# Minibinder design against a cyclophilin TM1367-like domain

The target is a cyclophilin TM1367-like domain-containing protein.

Target sequence: MKITIAIEDEEFAATFTKEFSPKTVEKIVDSLPIESEVMTWGDEVYFDIPVEMEEENAKETVSKGDLGYWPAGRTLCIFYGKTPLSESEENIIPASAVNIVGRIAEPDRLKRIDPKGGERIRVSEWY

Starting binder sequence: SHFARLRALLENPDSDPAEMREAILEFRESVREELAGSTDPEERRELEQLINFLEHVLGKVDAQ

Here is the predicted structure of the unmutated complex.
């Protein structure tokens, strides 16, 4: 499913995929559009979403460009580089296991924007 | 380490919320002590992000 992620005035193309966590993806899609506020942790953006889900095929490592749902925090996460736990961009370590829900285009552009926290974020269907 | 303890608790569905709360509070206190002794701006920013992260998780535990 094609979606738009907007951080302030910056829009990113993204996709949800049901490959790993189809029930989590369905709940997120049913909640669109989502408006929230950015938090940061290294090269990770995370933000509250109105979705409660347990772990669903959760992964302990993620790839640059992954979108994940973090059950412990009830947030959607965007991984665009190393978290503080990661030794490289090839093996990004989230705080705890996340349900993979999709991918964002242009993770290197997100890194150049370098969100600081507090930015508005909107997740919506792509038109 | 504090992070290893917290991660194990977060990943265990049978974790006691009181034990999770204790682990978070002990971790946050350790980070606050490290922040108090830090003068490097980059290190301070990372420690502040970690405090914000711990407070976010604490809020979710307390909301149960």
């Amino acid at each position: 499913m094609k979606i738009t992620i907007a951080i302030e005035d910056e829009e990113f193309a993204a996709t949800f995929t049901k490959e790993f966590s189809p029930k989590t993806v369905e709940k997120i899609v049913d909640s669109l559009p989502i408006e929230s506020e950015v938090m940061t942790w290294g090269d990770e953006v995370y933000f509250d979403i109105p979705v409660e889900m347990e772990e669903e095929n959760a992964k302990e490592t993620v790839s640059k460009g992954d979108l994940g749902y973090w059950p412990a925090g009830r947030t959607l996460c965007i991984f665009y580089g190393k978290t503080p736990l990661s030794e490289s961009e090839e093996n990004i370590i989230p705080a705890s296991a996340v349900n993979i829900v999709g991918r964002i285009a242009e993770p290197d552009r997100l890194k150049r924007i370098d969100p600081k926290g507090g930015e508005r974020i909107r997740v919506s269907e792509w038109y | 380490s504090h992070f290893a303890r917290l991660r194990a608790l977060l990943e265990n569905p049978d974790s006691d919320p009181a034990e999770m709360r204790e682990a978070i509070l002990e971790f946050r206190e350790s980070v606050r002590e490290e922040l108090a002794g830090s003068t490097d701006p980059e290190e301070r920013r990372e420690l502040e992000q970690l405090i914000n992260f711990l407070e976010h998780v604490l809020g979710k535990v307390d909301a149960q």

All structures here are models, and the effects on binding are computed estimates that no experiment has tested.

## Helix 3 and the binder's tail

The first design makes the change Q64R at the binder's C-terminus, and predicted affinity is essentially unchanged. Q64 only grazes target R74, and the arginine places a positive charge near that same residue. Any repulsion may matter little on a chain end that is free to move. The starting design remains the reference, the best so far and the basis for the next change.

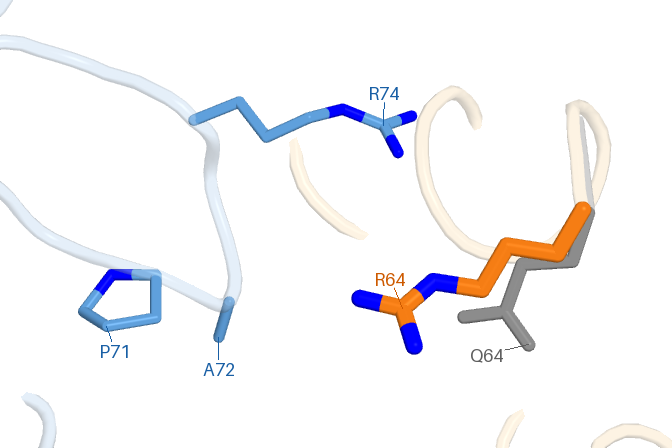
Q64R near target P71, A72 and R74, with the old side chain in gray, the new one in orange and target residues in blue. Throughout, dashed lines are the polar contacts of just the one model drawn; the description keeps to bonds found in a majority of the models.

L50T, in helix 3, is predicted to boost binding. The leucine makes only marginal contact with target W41, whereas the smaller threonine forms a hydrogen bond with it. Tryptophan carries a ring NH, so a hydroxyl can be a good partner for this otherwise nonpolar side chain. Binder E46 also comes to rest against target P84. This design becomes the reference.

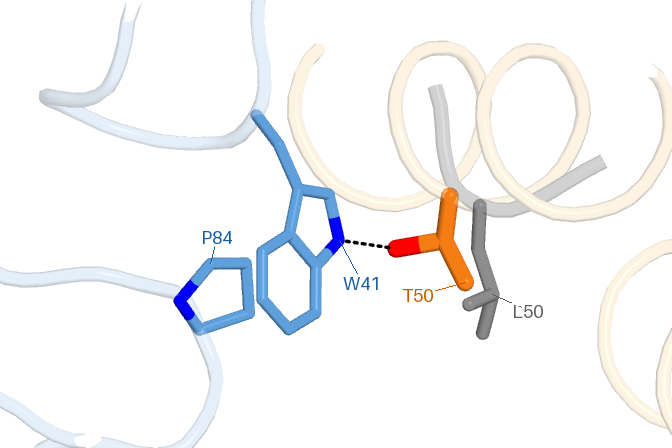
L50T beside target W41 and P84.

## Helix 1 and the target surface around S96

L10Y, in helix 1, is computed to be unfavorable. The leucine touches target A72 and S96, while the tyrosine keeps only A72. Binder E11 loses its contact with target S96 and its hydrogen bond to the A97 backbone, and binder E46 parts from target P84. The larger ring may be unsettling the local fit, and L10 stays.

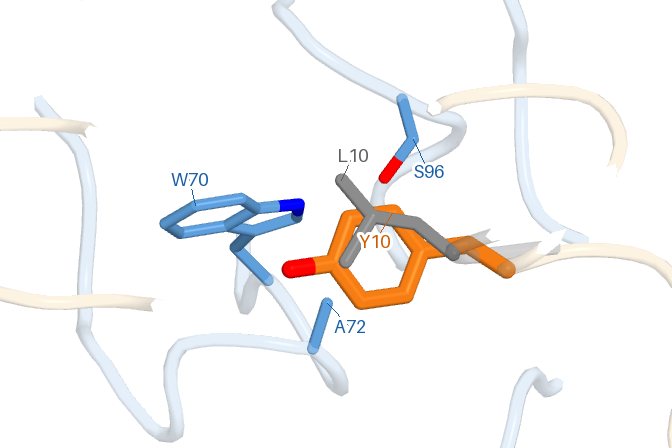
L10Y with target W70, A72 and S96.

The next design pairs R7Y in helix 1 with T50W in helix 3, and predicted affinity falls. Y7 trades the arginine's hydrogen bonds to the target backbone at P94 and A95 for one to target E60. W50 lies against target W41, P84 and L85 but gives up the threonine's hydrogen bond. Binder F3 loses target W41, and binder L10 loses target A72 and S96. The bulky rings seem to gain contacts at their neighbors' expense, though neither can be blamed alone. Both are dropped.

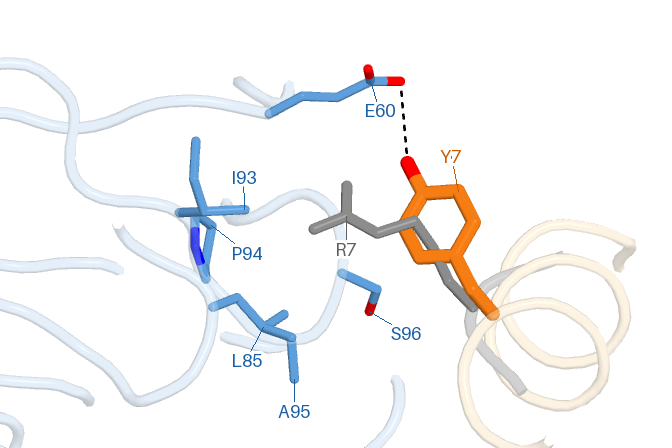
R7Y among target E60, P94, A95 and S96.

## Along helix 3, from target P84 to W70

With E46I, in helix 3, the binder is more likely to bind, by the model. Both side chains rest against target P84, and no other contact changes. A likely explanation is that the nonpolar proline ring suits a hydrocarbon partner better than a carboxylate, which is costly to shield from water. The reference now carries I46 and T50.

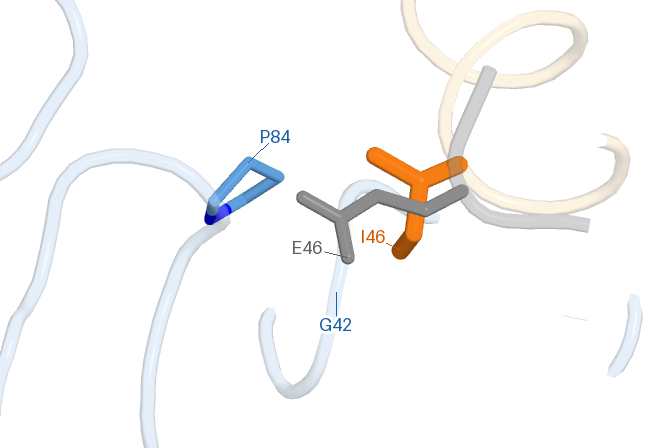
E46I next to target G42 and P84.

T50V is predicted to diminish binding sharply. Valine has nearly the shape of threonine, with a methyl in place of the hydroxyl. The hydrogen bond to target W41 disappears, leaving a glancing contact, while the other contacts hold. This close comparison points to the hydroxyl as the valuable feature, and T50 is kept.

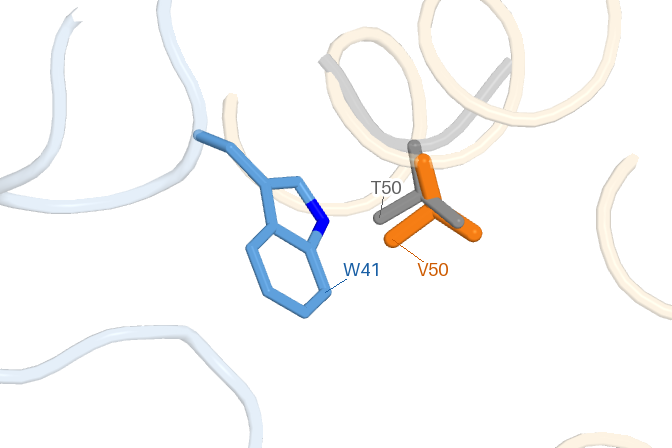
T50V beside target W41.

I46F is computed to be strongly unfavorable. Phenylalanine meets target P84 just as isoleucine does, so the contacts do not explain the drop. Nonpolar character alone is evidently insufficient here, and size or shape may matter too. The reference retains I46.

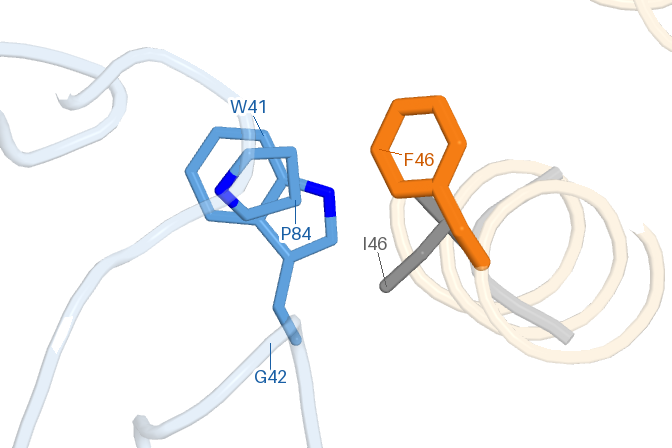
I46F with target W41, G42 and P84.

Combining R7K in helix 1 with I46P in helix 3 lowers predicted affinity. The lysine gains a salt bridge to target E60 but lacks the arginine's hydrogen bond to the A95 backbone. The proline loses contact with target P84 and, having no backbone NH, may also disturb its helix. Binder R45 gains a hydrogen bond to the backbone of target P115. Either change could account for the net loss, and neither is adopted.

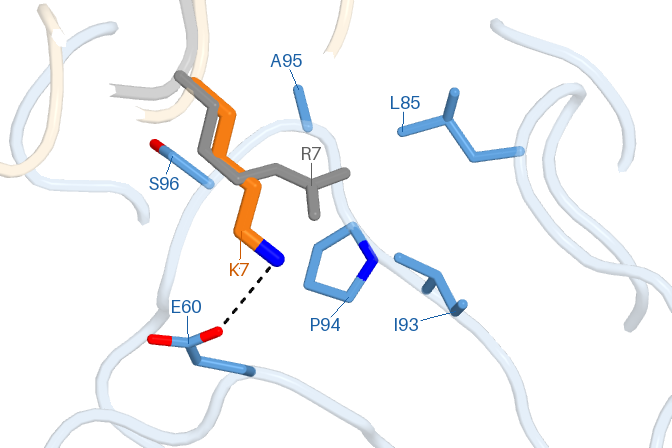
R7K near target E60, P94, A95 and S96.

K60Y, toward the end of helix 3, makes binding less likely in the model. The lysine forms a salt bridge with target D48 and touches G73, although it lies near the positive R74. Tyrosine settles against target A72 and R74 instead. The salt bridge is gone, as is the hydrogen bond from binder H56 to D48. Engaging that aspartate appears to be worth the nearby like charge, so K60 stays.

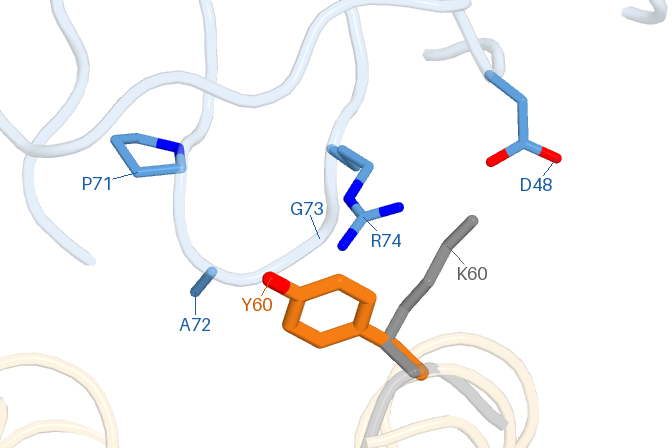
K60Y among target D48, A72, G73 and R74.

With T50G, predicted affinity falls steeply. Glycine has no side chain to hydrogen-bond with target W41 and scarcely reaches it. It also tends to destabilize helices, but the valine result suggests that losing the hydroxyl is costly enough by itself. The reference is unchanged.

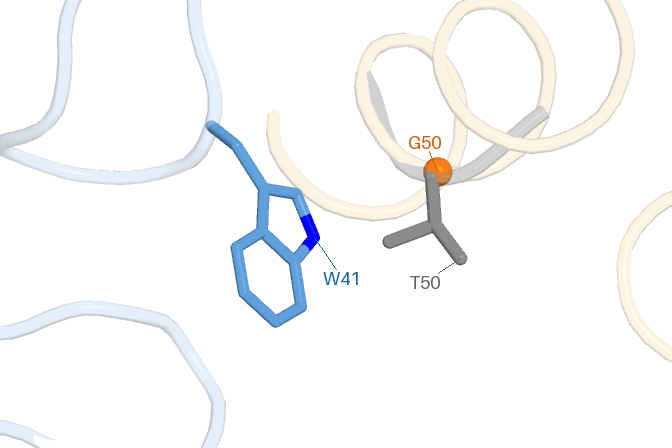
T50G next to target W41.

V57I, in helix 3, is computed to be about neutral. Both branched side chains sit against target W70, and the extra carbon finds no new partner. The site appears to accept either, and V57 is carried forward.

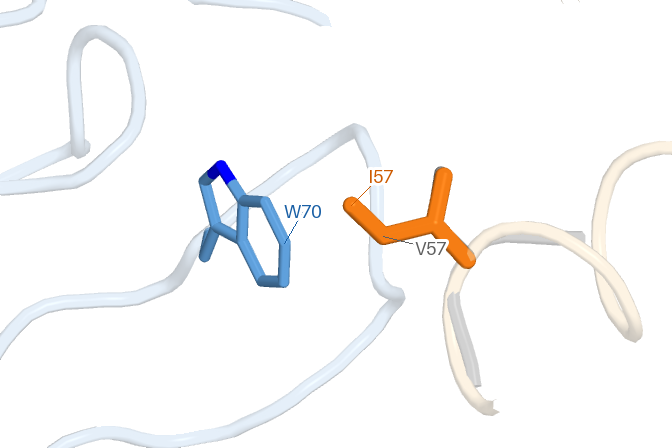
V57I beside target W70.

## Helix 1 and the target loops at L85, A95 and E60

F3V and R7L together, both in helix 1, are predicted to diminish binding greatly. F3 lies against target W41 and L85, whereas the short valine only brushes L85. L7 makes nonpolar contact with target L85 and A95 but loses the arginine's backbone hydrogen bond and its contact with target S96. Binder L10 also leaves target A72. Lost aromatic packing and lost polar contact may both contribute, and the pair is rejected.

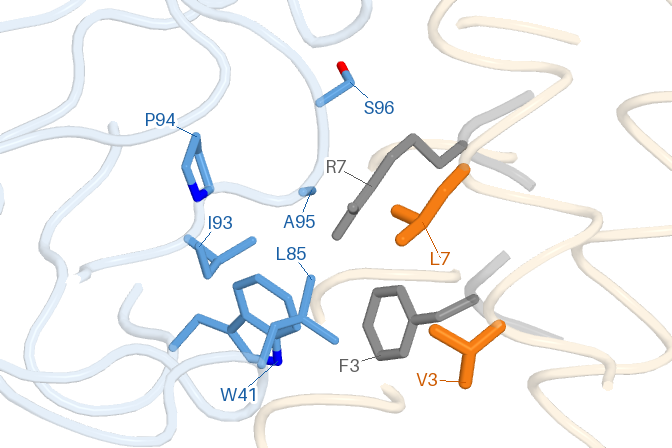
R7L and F3V with target W41, L85, A95 and S96.

R7M alone is computed to be unfavorable. Methionine touches target A95, but its side chain cannot donate a hydrogen bond to that backbone, and it no longer meets S96. Binder L10 shifts from target A72 to W70, while binder E11 and K60 gain hydrogen bonds to target S96 and the G73 backbone, respectively. These gains apparently fail to make up for the arginine's polar tip, and R7 remains.

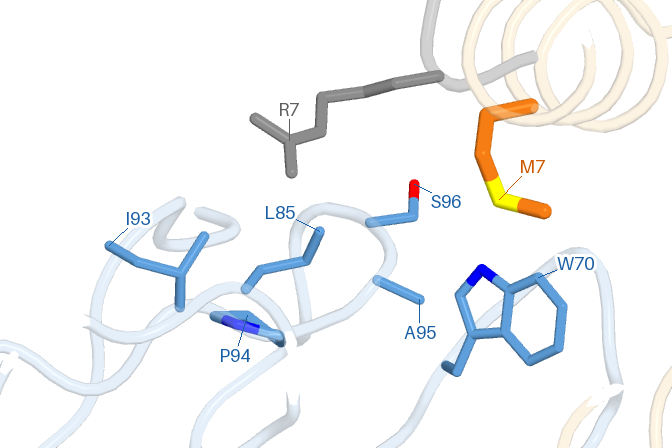
R7M near target W70, P94, A95 and S96.

The next design joins F3Y in helix 1 to T50V in helix 3, and it is far less likely to bind, by the model. Y3 leaves target W41 and hydrogen-bonds to the backbone of target A95, while binder R7 loses its own bond there. Binder V50 and F53 both contact target W41, but the threonine's hydrogen bond is missing. Since T50V alone causes a large predicted loss, this says little about F3Y itself. Neither change is kept.

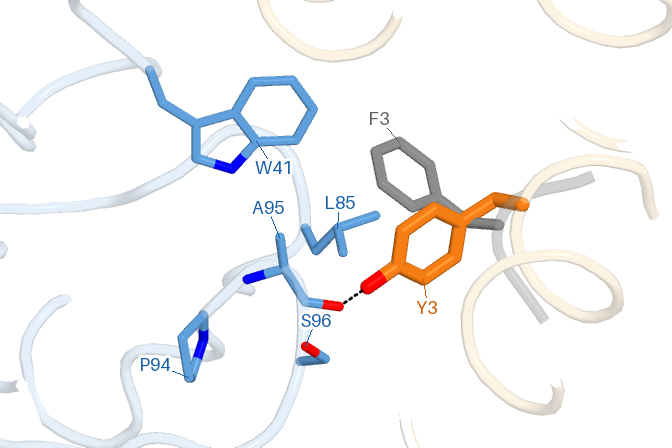
F3Y among target W41, L85 and A95.

A8P and E11R are made together in helix 1, and predicted affinity rises. E11 sits near target E60, a like charge. R11 gives up the glutamate's hydrogen bond to the target A97 backbone but still touches that residue, and it forms salt bridges with target E55 and E60. Position 8 has no consistent target contact as either alanine or proline. Turning repulsion into attraction is the plausible cause, although no design separates it from the proline's effect on the helix. Both changes enter the reference.

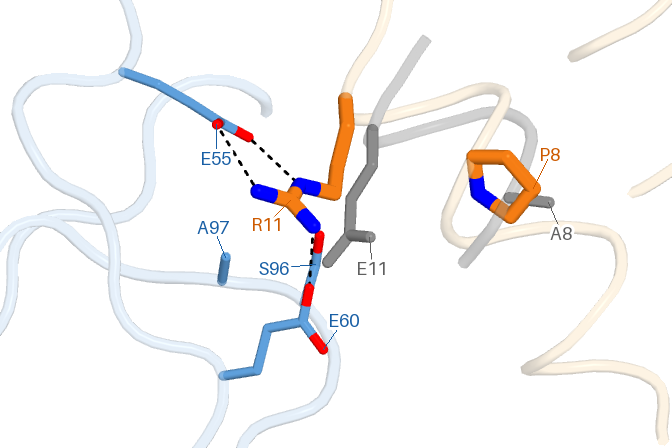
E11R and A8P with target E55, E60, S96 and A97.

## Helix 3 across the target's strands

Q49S with H56Y, both in helix 3, is predicted to diminish binding. Serine keeps the contact with target W41 and the hydrogen bond to the G42 backbone, but loses the longer glutamine's bond to target T40. Y56 still hydrogen-bonds to target D48, adds a bond to the G73 backbone and spreads over Y46, W70 and T75. Elsewhere, binder R7 and R45 find new polar partners, but R45 loses its salt bridge to target D114 and binder L10 loses target A72. The tyrosine's broader footprint does not give a net gain in this pairing, though the two changes cannot be judged separately. The reference stands.

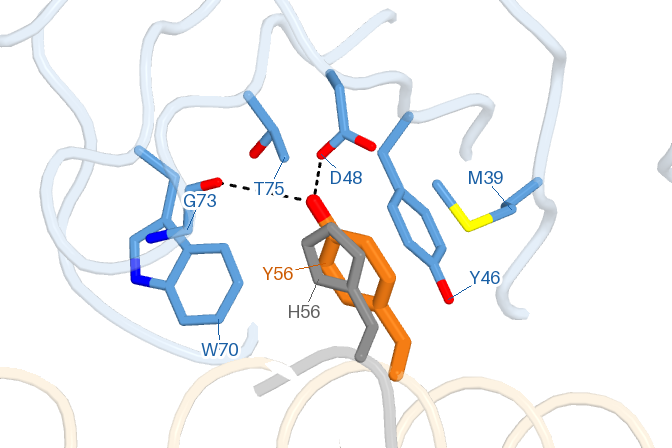
H56Y among target M39, Y46, D48, W70, G73 and T75.

## The whole interface

The best design overall carries A8P, E11R, E46I and L50T. Its predicted binding is far better than that of the starting design, and its interface is modeled with confidence.

Final binder sequence: SHFARLRPLLRNPDSDPAEMREAILEFRESVREELAGSTDPEERRILEQTINFLEHVLGKVDAQ

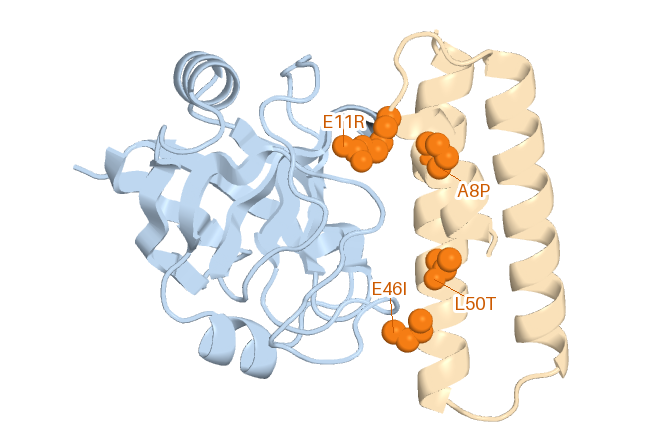
The final complex, with the target in pale blue, the binder in pale orange and side chains that differ from the start as orange spheres.

On binder helix 3, the predictions favor threonine at position 50 to hydrogen-bond with target W41, a medium-sized aliphatic side chain at 46 against target P84, and lysine at 60 to pair with target D48. Single changes support each of these. Position 57 takes valine or isoleucine against target W70. Binder Q49 and H56 supply hydrogen bonds to target T40 and D48, but are tested only together. Binder F53, against target Y46, W70 and A95, and binder R45, paired with target D114, are never varied.

On helix 1, the predictions favor leucine at 10 beside target A72 and arginine at 7 beside target S96. R7's backbone hydrogen bond is absent from the final model, so that bond may not be its whole value. Paired changes suggest keeping phenylalanine at 3 against target W41 and L85, and placing a positive side chain at 11 toward target E55 and E60.

The model argues most strongly against removing the hydroxyl at 50, putting phenylalanine at 46, or replacing F3 and R7 together with aliphatic residues. Every design that introduces a new aromatic ring is predicted to bind less well, though several carry a second change. At this site the predictions favor matched charge, well-placed hydrogen bonds and modest nonpolar side chains over added bulk.